# Designing a minibinder for ribosomal protein bS6

The target is bS6, a protein of the small subunit of the bacterial ribosome. The site is a face of its β-sheet, together with neighbouring loops and helix residues.

Target sequence: MQNSSYEVVFIVKPDAAEETLKGILQKVRDTIGGLKGEVAGADEWGKRQFAYLIRNYQDGYYFLVTFSGAPSVPKEVERTLRLNENVLRYQTVRIIREKSAAATRESQEVKSV

Starting binder, 67 residues: QSEEEIEEENMERARELMEEMQEKAFELDEEGVYELMERISKEFPDESFFAKMFSERYIERYILERQ

Backbone model:
Amino acid sequence: MQNSSYEVVFIVKPDAAEETLKGILQKVRDTIGGLKGEVAGADEWGKRQFAYLIRNYQDGYYFLVTFSGAPSVPKEVERTLRLNENVLRYQTVRIIREKSAAATRESQEVKSV
Amino acid sequence: QSEEEIEEENMERARELMEEMQEKAFELDEEGVYELMERISKEFPDESFFAKMFSERYIERYILERQ
Repeated sequence: MQNSSYEVVFIVKPDAAEETLKGILQKVRDTIGGLKGEVAGADEWGKRQFAYLIRNYQDGYYFLVTFSGAPSVPKEVERTLRLNENVLRYQTVRIIREKSAAATRESQEVKSV
Repeated sequence: QSEEEIEEENMERARELMEEMQEKAFELDEEGVYELMERISKEFPDESFFAKMFSERYIERYILERQ
């Protein structure tokens, strides 16, 4: 069974307490690890306004988690997020084209010299 | 077809188009990325926030950082 890389973005209610935000993120990490996946990064992108109301909210906290694992991992992550009433929306995409980060960073560093 | 089945189908179809954005960005086709973003936003309004965010992310990652 081959592992793939994924990105999940989820949006949390703007009035959720900091402890709730940390708990949701930790649950996502635990879900990935429990299925033998690996978290590559977790970013808090802060509060962002919506183009229209989502469940009567004007904004929400955005989170990005990058991870790898078997196809069951993103499915279980989405189930975890779906069951949390503080999560307004979520979406997962598979990383189809690995960014050539090493080549890109080397090229940027060379050009800046 | 239940409302839940329609919602799940819409999420999956939008996800497929968002994944196509990656290919467009990798091919340096910025216009194609925006076209897919607009298509998702029109056909799947509940996914519009993600379409916009992933479009910006893919343009930054695959187009701007490579120039």

Binder helix 1 runs along target residues 90–97, while helix 3 covers target Val9, Ile11 and their surroundings. All structures and outcomes here come from computation, with nothing measured experimentally. Every substitution is in the binder, and each mutant is compared with its parent, the best design so far.

## Phe50Met + Arg57Thr

What follows from changing these two helix 3 residues?

Result: The mutant scores far below the parent. Phe50 rests against target Val9, Ile11, Arg89, Tyr90 and Gln91, and Arg57 forms a salt bridge with target Glu7. The mutant cannot be placed reliably, so the cost of losing the ring cannot be separated from that of losing the charge.

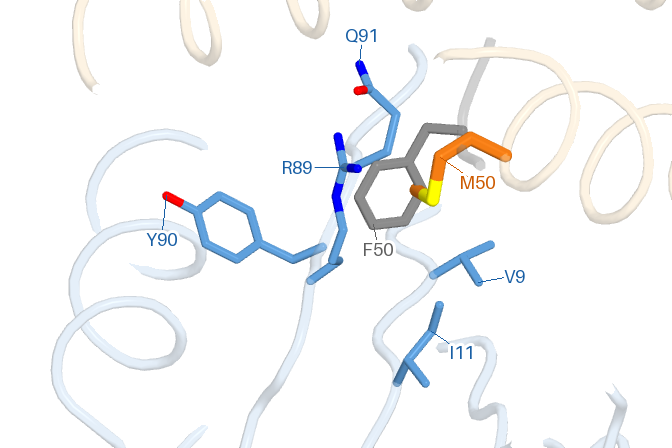
Phe50Met near target Val9, Ile11 and Tyr90, with the old side chain gray, the new one orange and target residues blue. Here and below, any dashes link polar atoms that lie close in one sampled model; some don't hold up in repeat predictions, and the text doesn't count them.

## Met53Glu + Arg57Gln

How does a more acidic helix 3 fare?

Result: It scores level with the parent, which is kept. Glu53 gives up Met53's contact with target Val9 but pairs with target Arg48. Gln57 loses the salt bridge to target Glu7, which gains a hydrogen bond from binder Tyr58. Gains and losses may cancel.

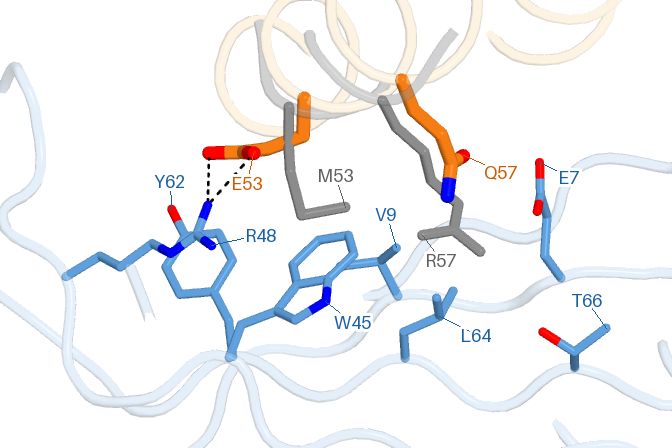
Met53Glu + Arg57Gln with target Glu7, Val9, Trp45 and Arg48.

## Arg15Gln + Gln22Tyr + Glu65Asn

What happens when three polar contacts change together?

Result: The mutant scores far below the parent. In the parent, Arg15 pairs with target Glu78, Gln22 hydrogen-bonds to the backbone of target Arg94 and Ile96, and Glu65 pairs with target Lys99. Neutral replacements cannot form those salt bridges, but with no trustworthy pose the cause stays open.

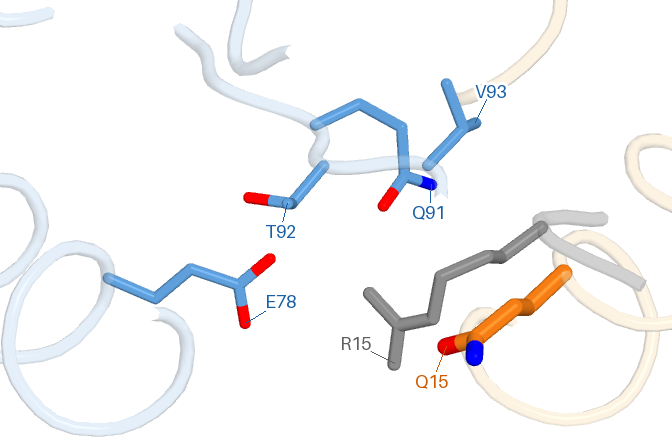
Arg15Gln near target Glu78 and Gln91, with the mutant laid onto the parent's pose.

## Phe49Val + Lys52Arg

What comes of shrinking one side chain and exchanging a basic one?

Result: This pair scores far below the parent. Val49 touches target Tyr62 instead of target Phe50 and Ala51, while position 52 has no stable contact either way. Binder Arg15 also loses its bonds to target Glu78 and Gln91, suggesting a disturbance well beyond the substituted positions.

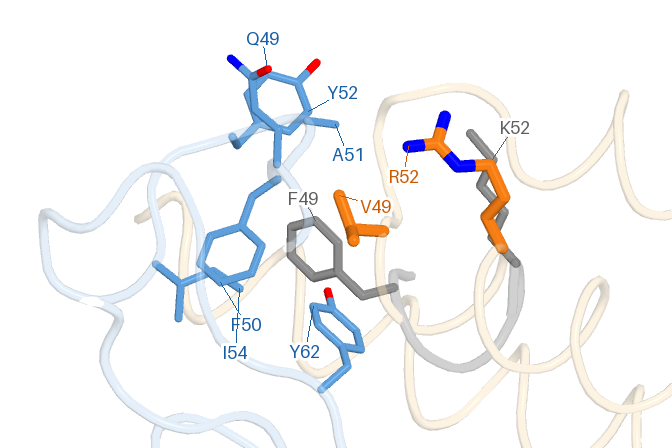
Phe49Val + Lys52Arg with target Phe50, Ala51 and Tyr62.

## Ser48Lys + Phe50Asn

How do two polar replacements in helix 3 compare?

Result: They score far below the parent. Lys48 gains a contact with target Tyr52, but Asn50 retains only target Gln91 among the ring's partners. A small amide probably covers the greasy Val9 and Ile11 patch of the target poorly.

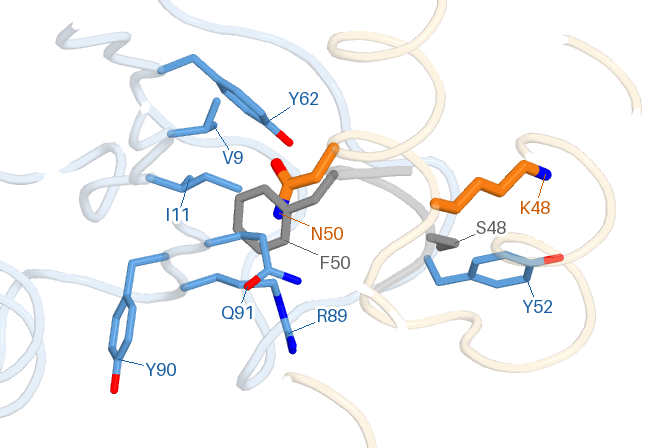
Ser48Lys + Phe50Asn with target Val9, Ile11, Tyr52 and Gln91.

## Met11Arg + Lys52Glu

What is the effect of adding one charge and reversing another?

Result: The mutant scores above the parent and replaces it. Arg11 keeps methionine's contacts with target Tyr90 and Gln91, adding a salt bridge to target Glu78 and a hydrogen bond to that tyrosine's backbone. Glu52 makes no lasting contact, so Arg11 is the likelier contributor, though it is not tested alone.

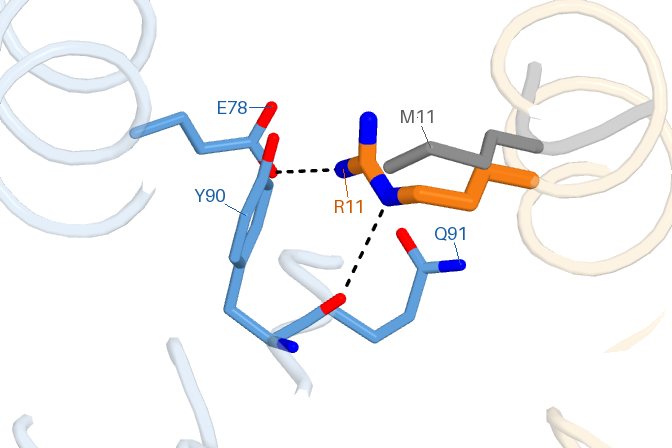
Met11Arg with target Glu78, Tyr90 and Gln91.

## Glu23Leu + Phe26Met + Asp46Glu

How do a reshaped end of helix 1 and a longer acid fare?

Result: The mutant scores about even with the parent and is not kept. Leu23 still touches target Ile96 but loses the salt bridge to target Arg97. Met26 moves from that arginine to target Ile96 and Glu98, and Glu46 preserves the pairing with target Arg89. This edge appears tolerant.

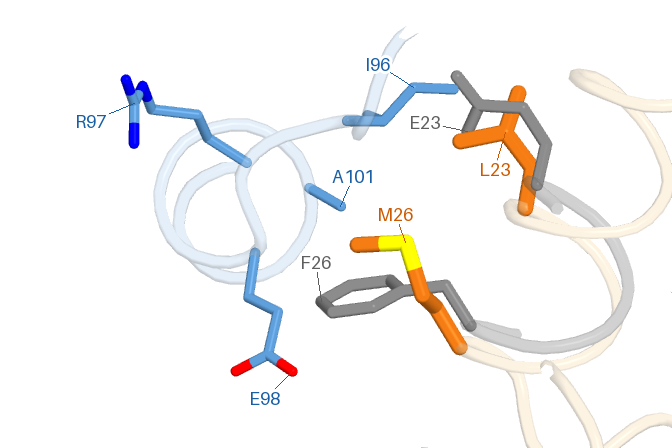
Glu23Leu + Phe26Met with target Ile96, Arg97 and Glu98.

## Glu23Ala + Glu47Gln + Phe50Trp + Phe54Leu

What happens when two acids and two phenylalanines are exchanged?

Result: The combination scores far below the parent. Ala23 loses the salt bridge to target Arg97, and Gln47 the hydrogen bond to target Gln91. Trp50 reaches only that glutamine, while Leu54 leaves target Val9 and Val93. Helix 3 seems to have lost its hydrophobic seat.

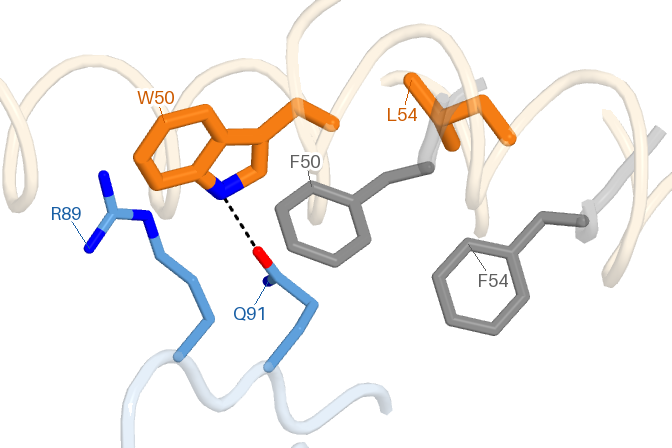
Phe50Trp + Phe54Leu near target Arg89 and Gln91, with the parent laid onto the new pose.

## Arg11Ser + Phe50Trp

How does tryptophan fare alongside a short residue at position 11?

Result: The mutant scores below the parent. Here Trp50 keeps all the phenylalanine's partners, so the larger ring can fit. Ser11 only grazes target Gln91 and loses target Glu78 and Tyr90, which makes it the more plausible cause.

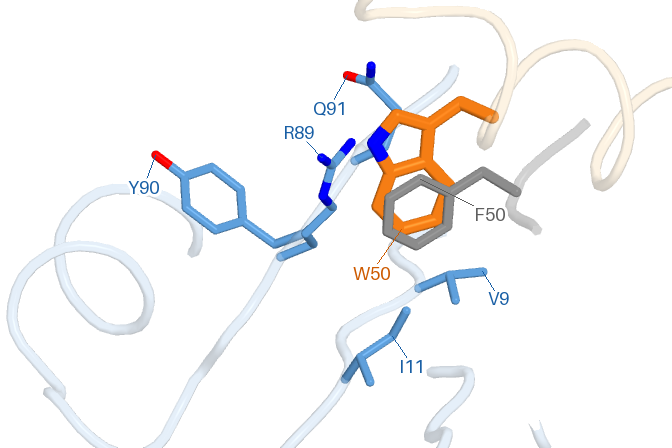
Phe50Trp with target Val9, Ile11, Arg89, Tyr90 and Gln91.

## Arg11Leu + Phe50Asn + Phe54Tyr

What if helix 1 loses a charge while helix 3 gains polar groups?

Result: The mutant scores far below the parent, and its placement is uncertain. Leucine cannot reproduce Arg11's salt bridge to target Glu78, and the other substitutions bring polar groups to rings that covered target Val9. Any of these could contribute.

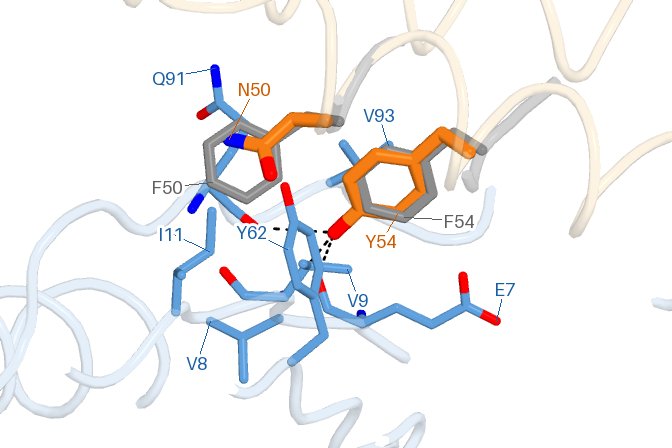
Phe50Asn + Phe54Tyr with target Val9, Ile11, Gln91 and Val93.

## Glu19Leu + Phe26Gln + Asp46Thr + Phe49Ile

How does removing two acids and two rings turn out?

Result: The mutant scores above the parent and is carried forward. Leu19 trades a hydrogen bond for nonpolar contact along target Val93, Arg94 and Ile96. Gln26 bonds to the backbone of target Ile96, and Ile49 reaches target Ile11. Thr46 drops the salt bridge to target Arg89 but bonds through its backbone to target Tyr52. Better hydrophobic matching may help, though no substitution is isolated.

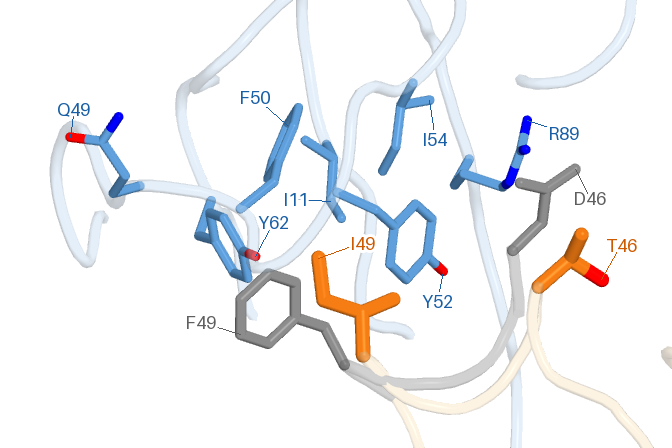
Asp46Thr + Phe49Ile with target Ile11, Tyr52 and Arg89.

## Arg11Val + Gln26Tyr + Phe50His + Phe54Val

What follows from changing two contact residues on each helix?

Result: The design scores far below the parent. The binder shifts, and both Val11 and the unchanged Arg15 lack salt bridges to target Glu78. Tyr26 meets target Arg97 instead of bonding to target Ile96. His50 loses target Ile11, and Val54 loses target Val9 and Val93, probably leaving the sheet poorly covered.

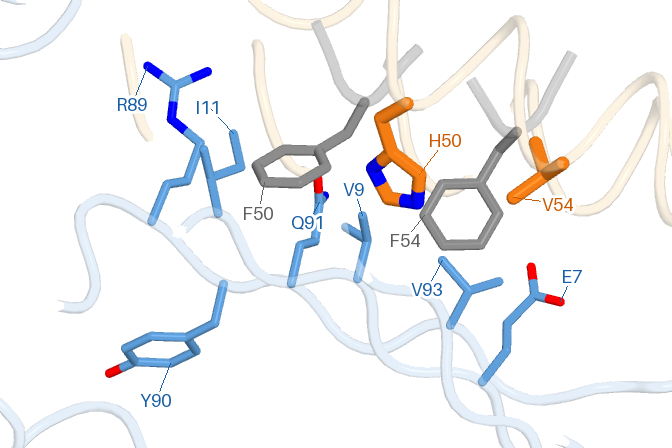
Phe50His + Phe54Val with target Val9, Ile11, Gln91 and Val93.

## Leu19Glu + Gln26Leu + Leu28Gly + Tyr58Trp

What happens when glutamate returns to position 19 in new company?

Result: The mutant scores below the parent. Glu19 regains its bond to the backbone of target Arg94 but loses target Ile96, and Leu26 cannot make glutamine's hydrogen bond to that residue. Trp58 touches target Val93, while Gly28 has no steady partner. A looser hold on target Ile96 is one possible explanation.

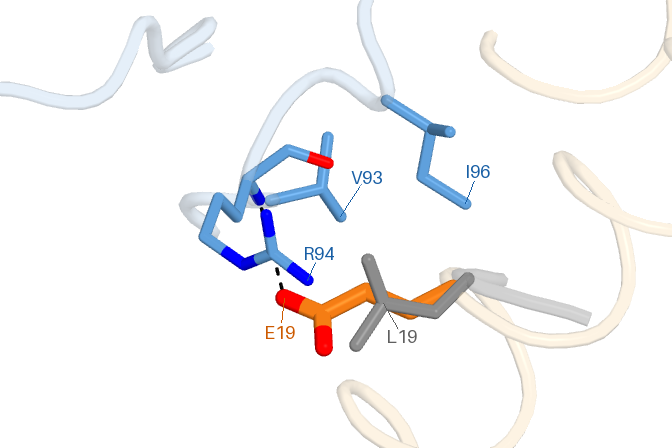
Leu19Glu with target Val93, Arg94 and Ile96.

## Glu47Trp + Phe50Met + Phe54His + Glu56Ile

How does a broad remodelling of helix 3 compare?

Result: It scores far below the parent. Met50 and His54 keep most of the old contacts, and Ile56 reaches target Trp45. However, Trp47 loses the hydrogen bond to target Gln91, and binder Arg15 loses its bonds to target Glu78 and Gln91. Keeping the same neighbours apparently does not ensure the same fit.

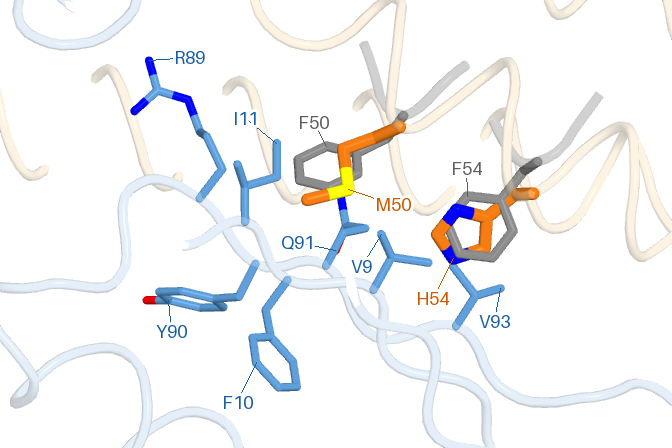
Phe50Met + Phe54His with target Val9, Ile11, Tyr90 and Val93.

## Pro45Ile + Phe50Tyr + Phe54Tyr

What comes of replacing a proline and adding two hydroxyls?

Result: The mutant scores far below the parent, with no dependable binding position. Pro45 sits at the start of helix 3, its backbone bonded to target Tyr52, and both rings cover target Val9. Burying hydroxyls or altering the helix start could be costly, but the structure cannot say which.

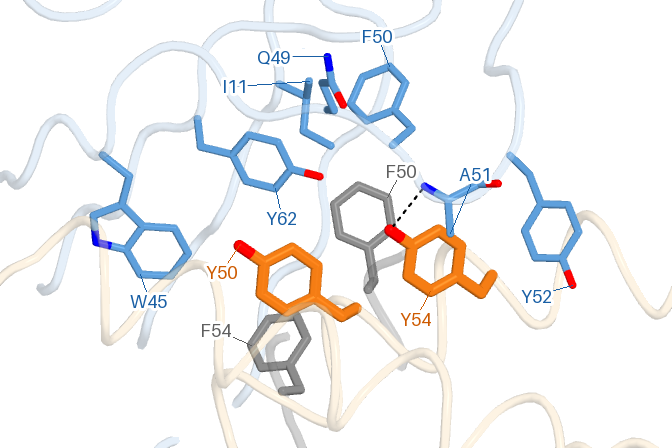
Phe50Tyr + Phe54Tyr with target Ile11, Trp45, Tyr52 and Tyr62.

## Ser48Ala + Met53Val + Glu65Pro

How do three compact nonpolar residues fare?

Result: The mutant scores above the parent and takes its place. Val53 keeps methionine's contacts with target Val9 and Tyr62 and adds target Trp45. Ala48 and Pro65 have no regular partners. A snugger fit at position 53 is plausible, although effects on the binder's own shape may contribute.

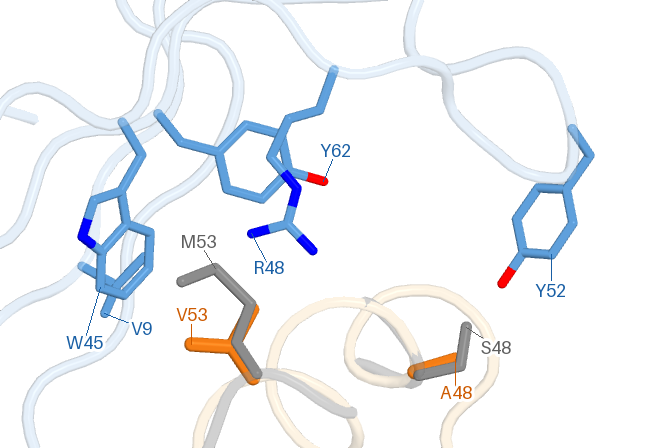
Ser48Ala + Met53Val with target Val9, Trp45, Tyr52 and Tyr62.

## Arg11Leu + Leu19Gln + Gln22Phe + Glu56Gln

What happens when polar and nonpolar roles are exchanged along helix 1?

Result: The design scores far below the parent. Leu11 loses target Glu78 and Tyr90, and Gln19 loses target Val93 and Ile96. Phe22 touches target Ile95 but cannot supply Gln22's hydrogen bonds to the target backbone. Gln56 has no stable contact, so the losses along helix 1 probably dominate.

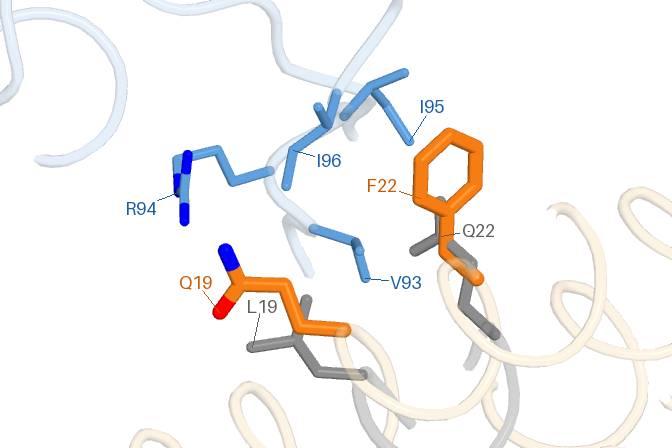
Leu19Gln + Gln22Phe with target Val93, Arg94, Ile95 and Ile96.

## Gln22His + Ala48Asp + Phe50Val + Phe54Tyr

How do three polar replacements and a smaller residue 50 compare?

Result: They score far below the parent. Asp48 hydrogen-bonds to target Tyr52, and Tyr54 to the backbone of target Glu7, Val9 and Gln91. Yet His22 loses the bonds to target Arg94 and Ile96, and Val50 no longer reaches target Arg89 or Tyr90. The new bonds seem insufficient to compensate.

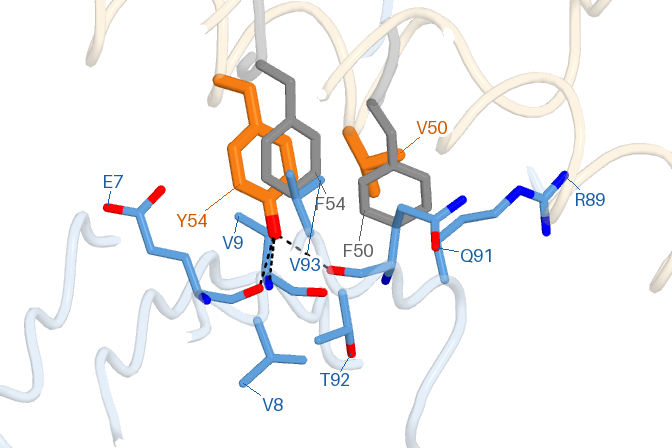
Phe50Val + Phe54Tyr with target Glu7, Val9, Arg89 and Gln91.

## What the target wants

The best design carries Met11Arg + Glu19Leu + Phe26Gln + Asp46Thr + Ser48Ala + Phe49Ile + Lys52Glu + Met53Val + Glu65Pro. It scores far above the start, and its interface is predicted with confidence.

Final sequence: QSEEEIEEENRERARELMLEMQEKAQELDEEGVYELMERISKEFPTEAIFAEVFSERYIERYILPRQ

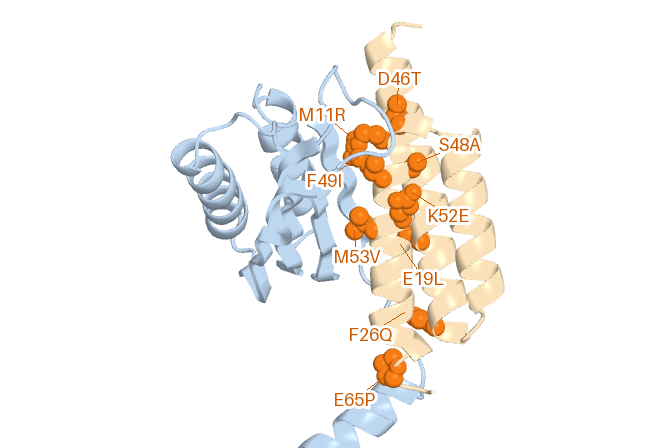
The final complex, with the target pale blue, the binder pale orange and side chains that differ from the start as orange spheres.

On helix 1, the predictions favor arginines at binder positions 11 and 15, both paired with target Glu78. They also favor Leu19 against target Val93 and Ile96, with Gln22 and Gln26 bonding to the nearby target backbone.

On helix 3, they favor Phe50 and Phe54 over the target patch formed by Val9, Ile11 and Val93, flanked by branched Ile49 and Val53. Binder Glu47 bonds to target Gln91. Binder Arg57 pairs with target Glu7, although that bridge and the contacts of position 23 appear more negotiable.

The predictions discourage removing the charge of Arg11 or Arg15, placing a ring at position 22, or replacing Phe50 or Phe54, especially with small or polar residues. Because substitutions always come in groups, these preferences are inferences from recurring patterns.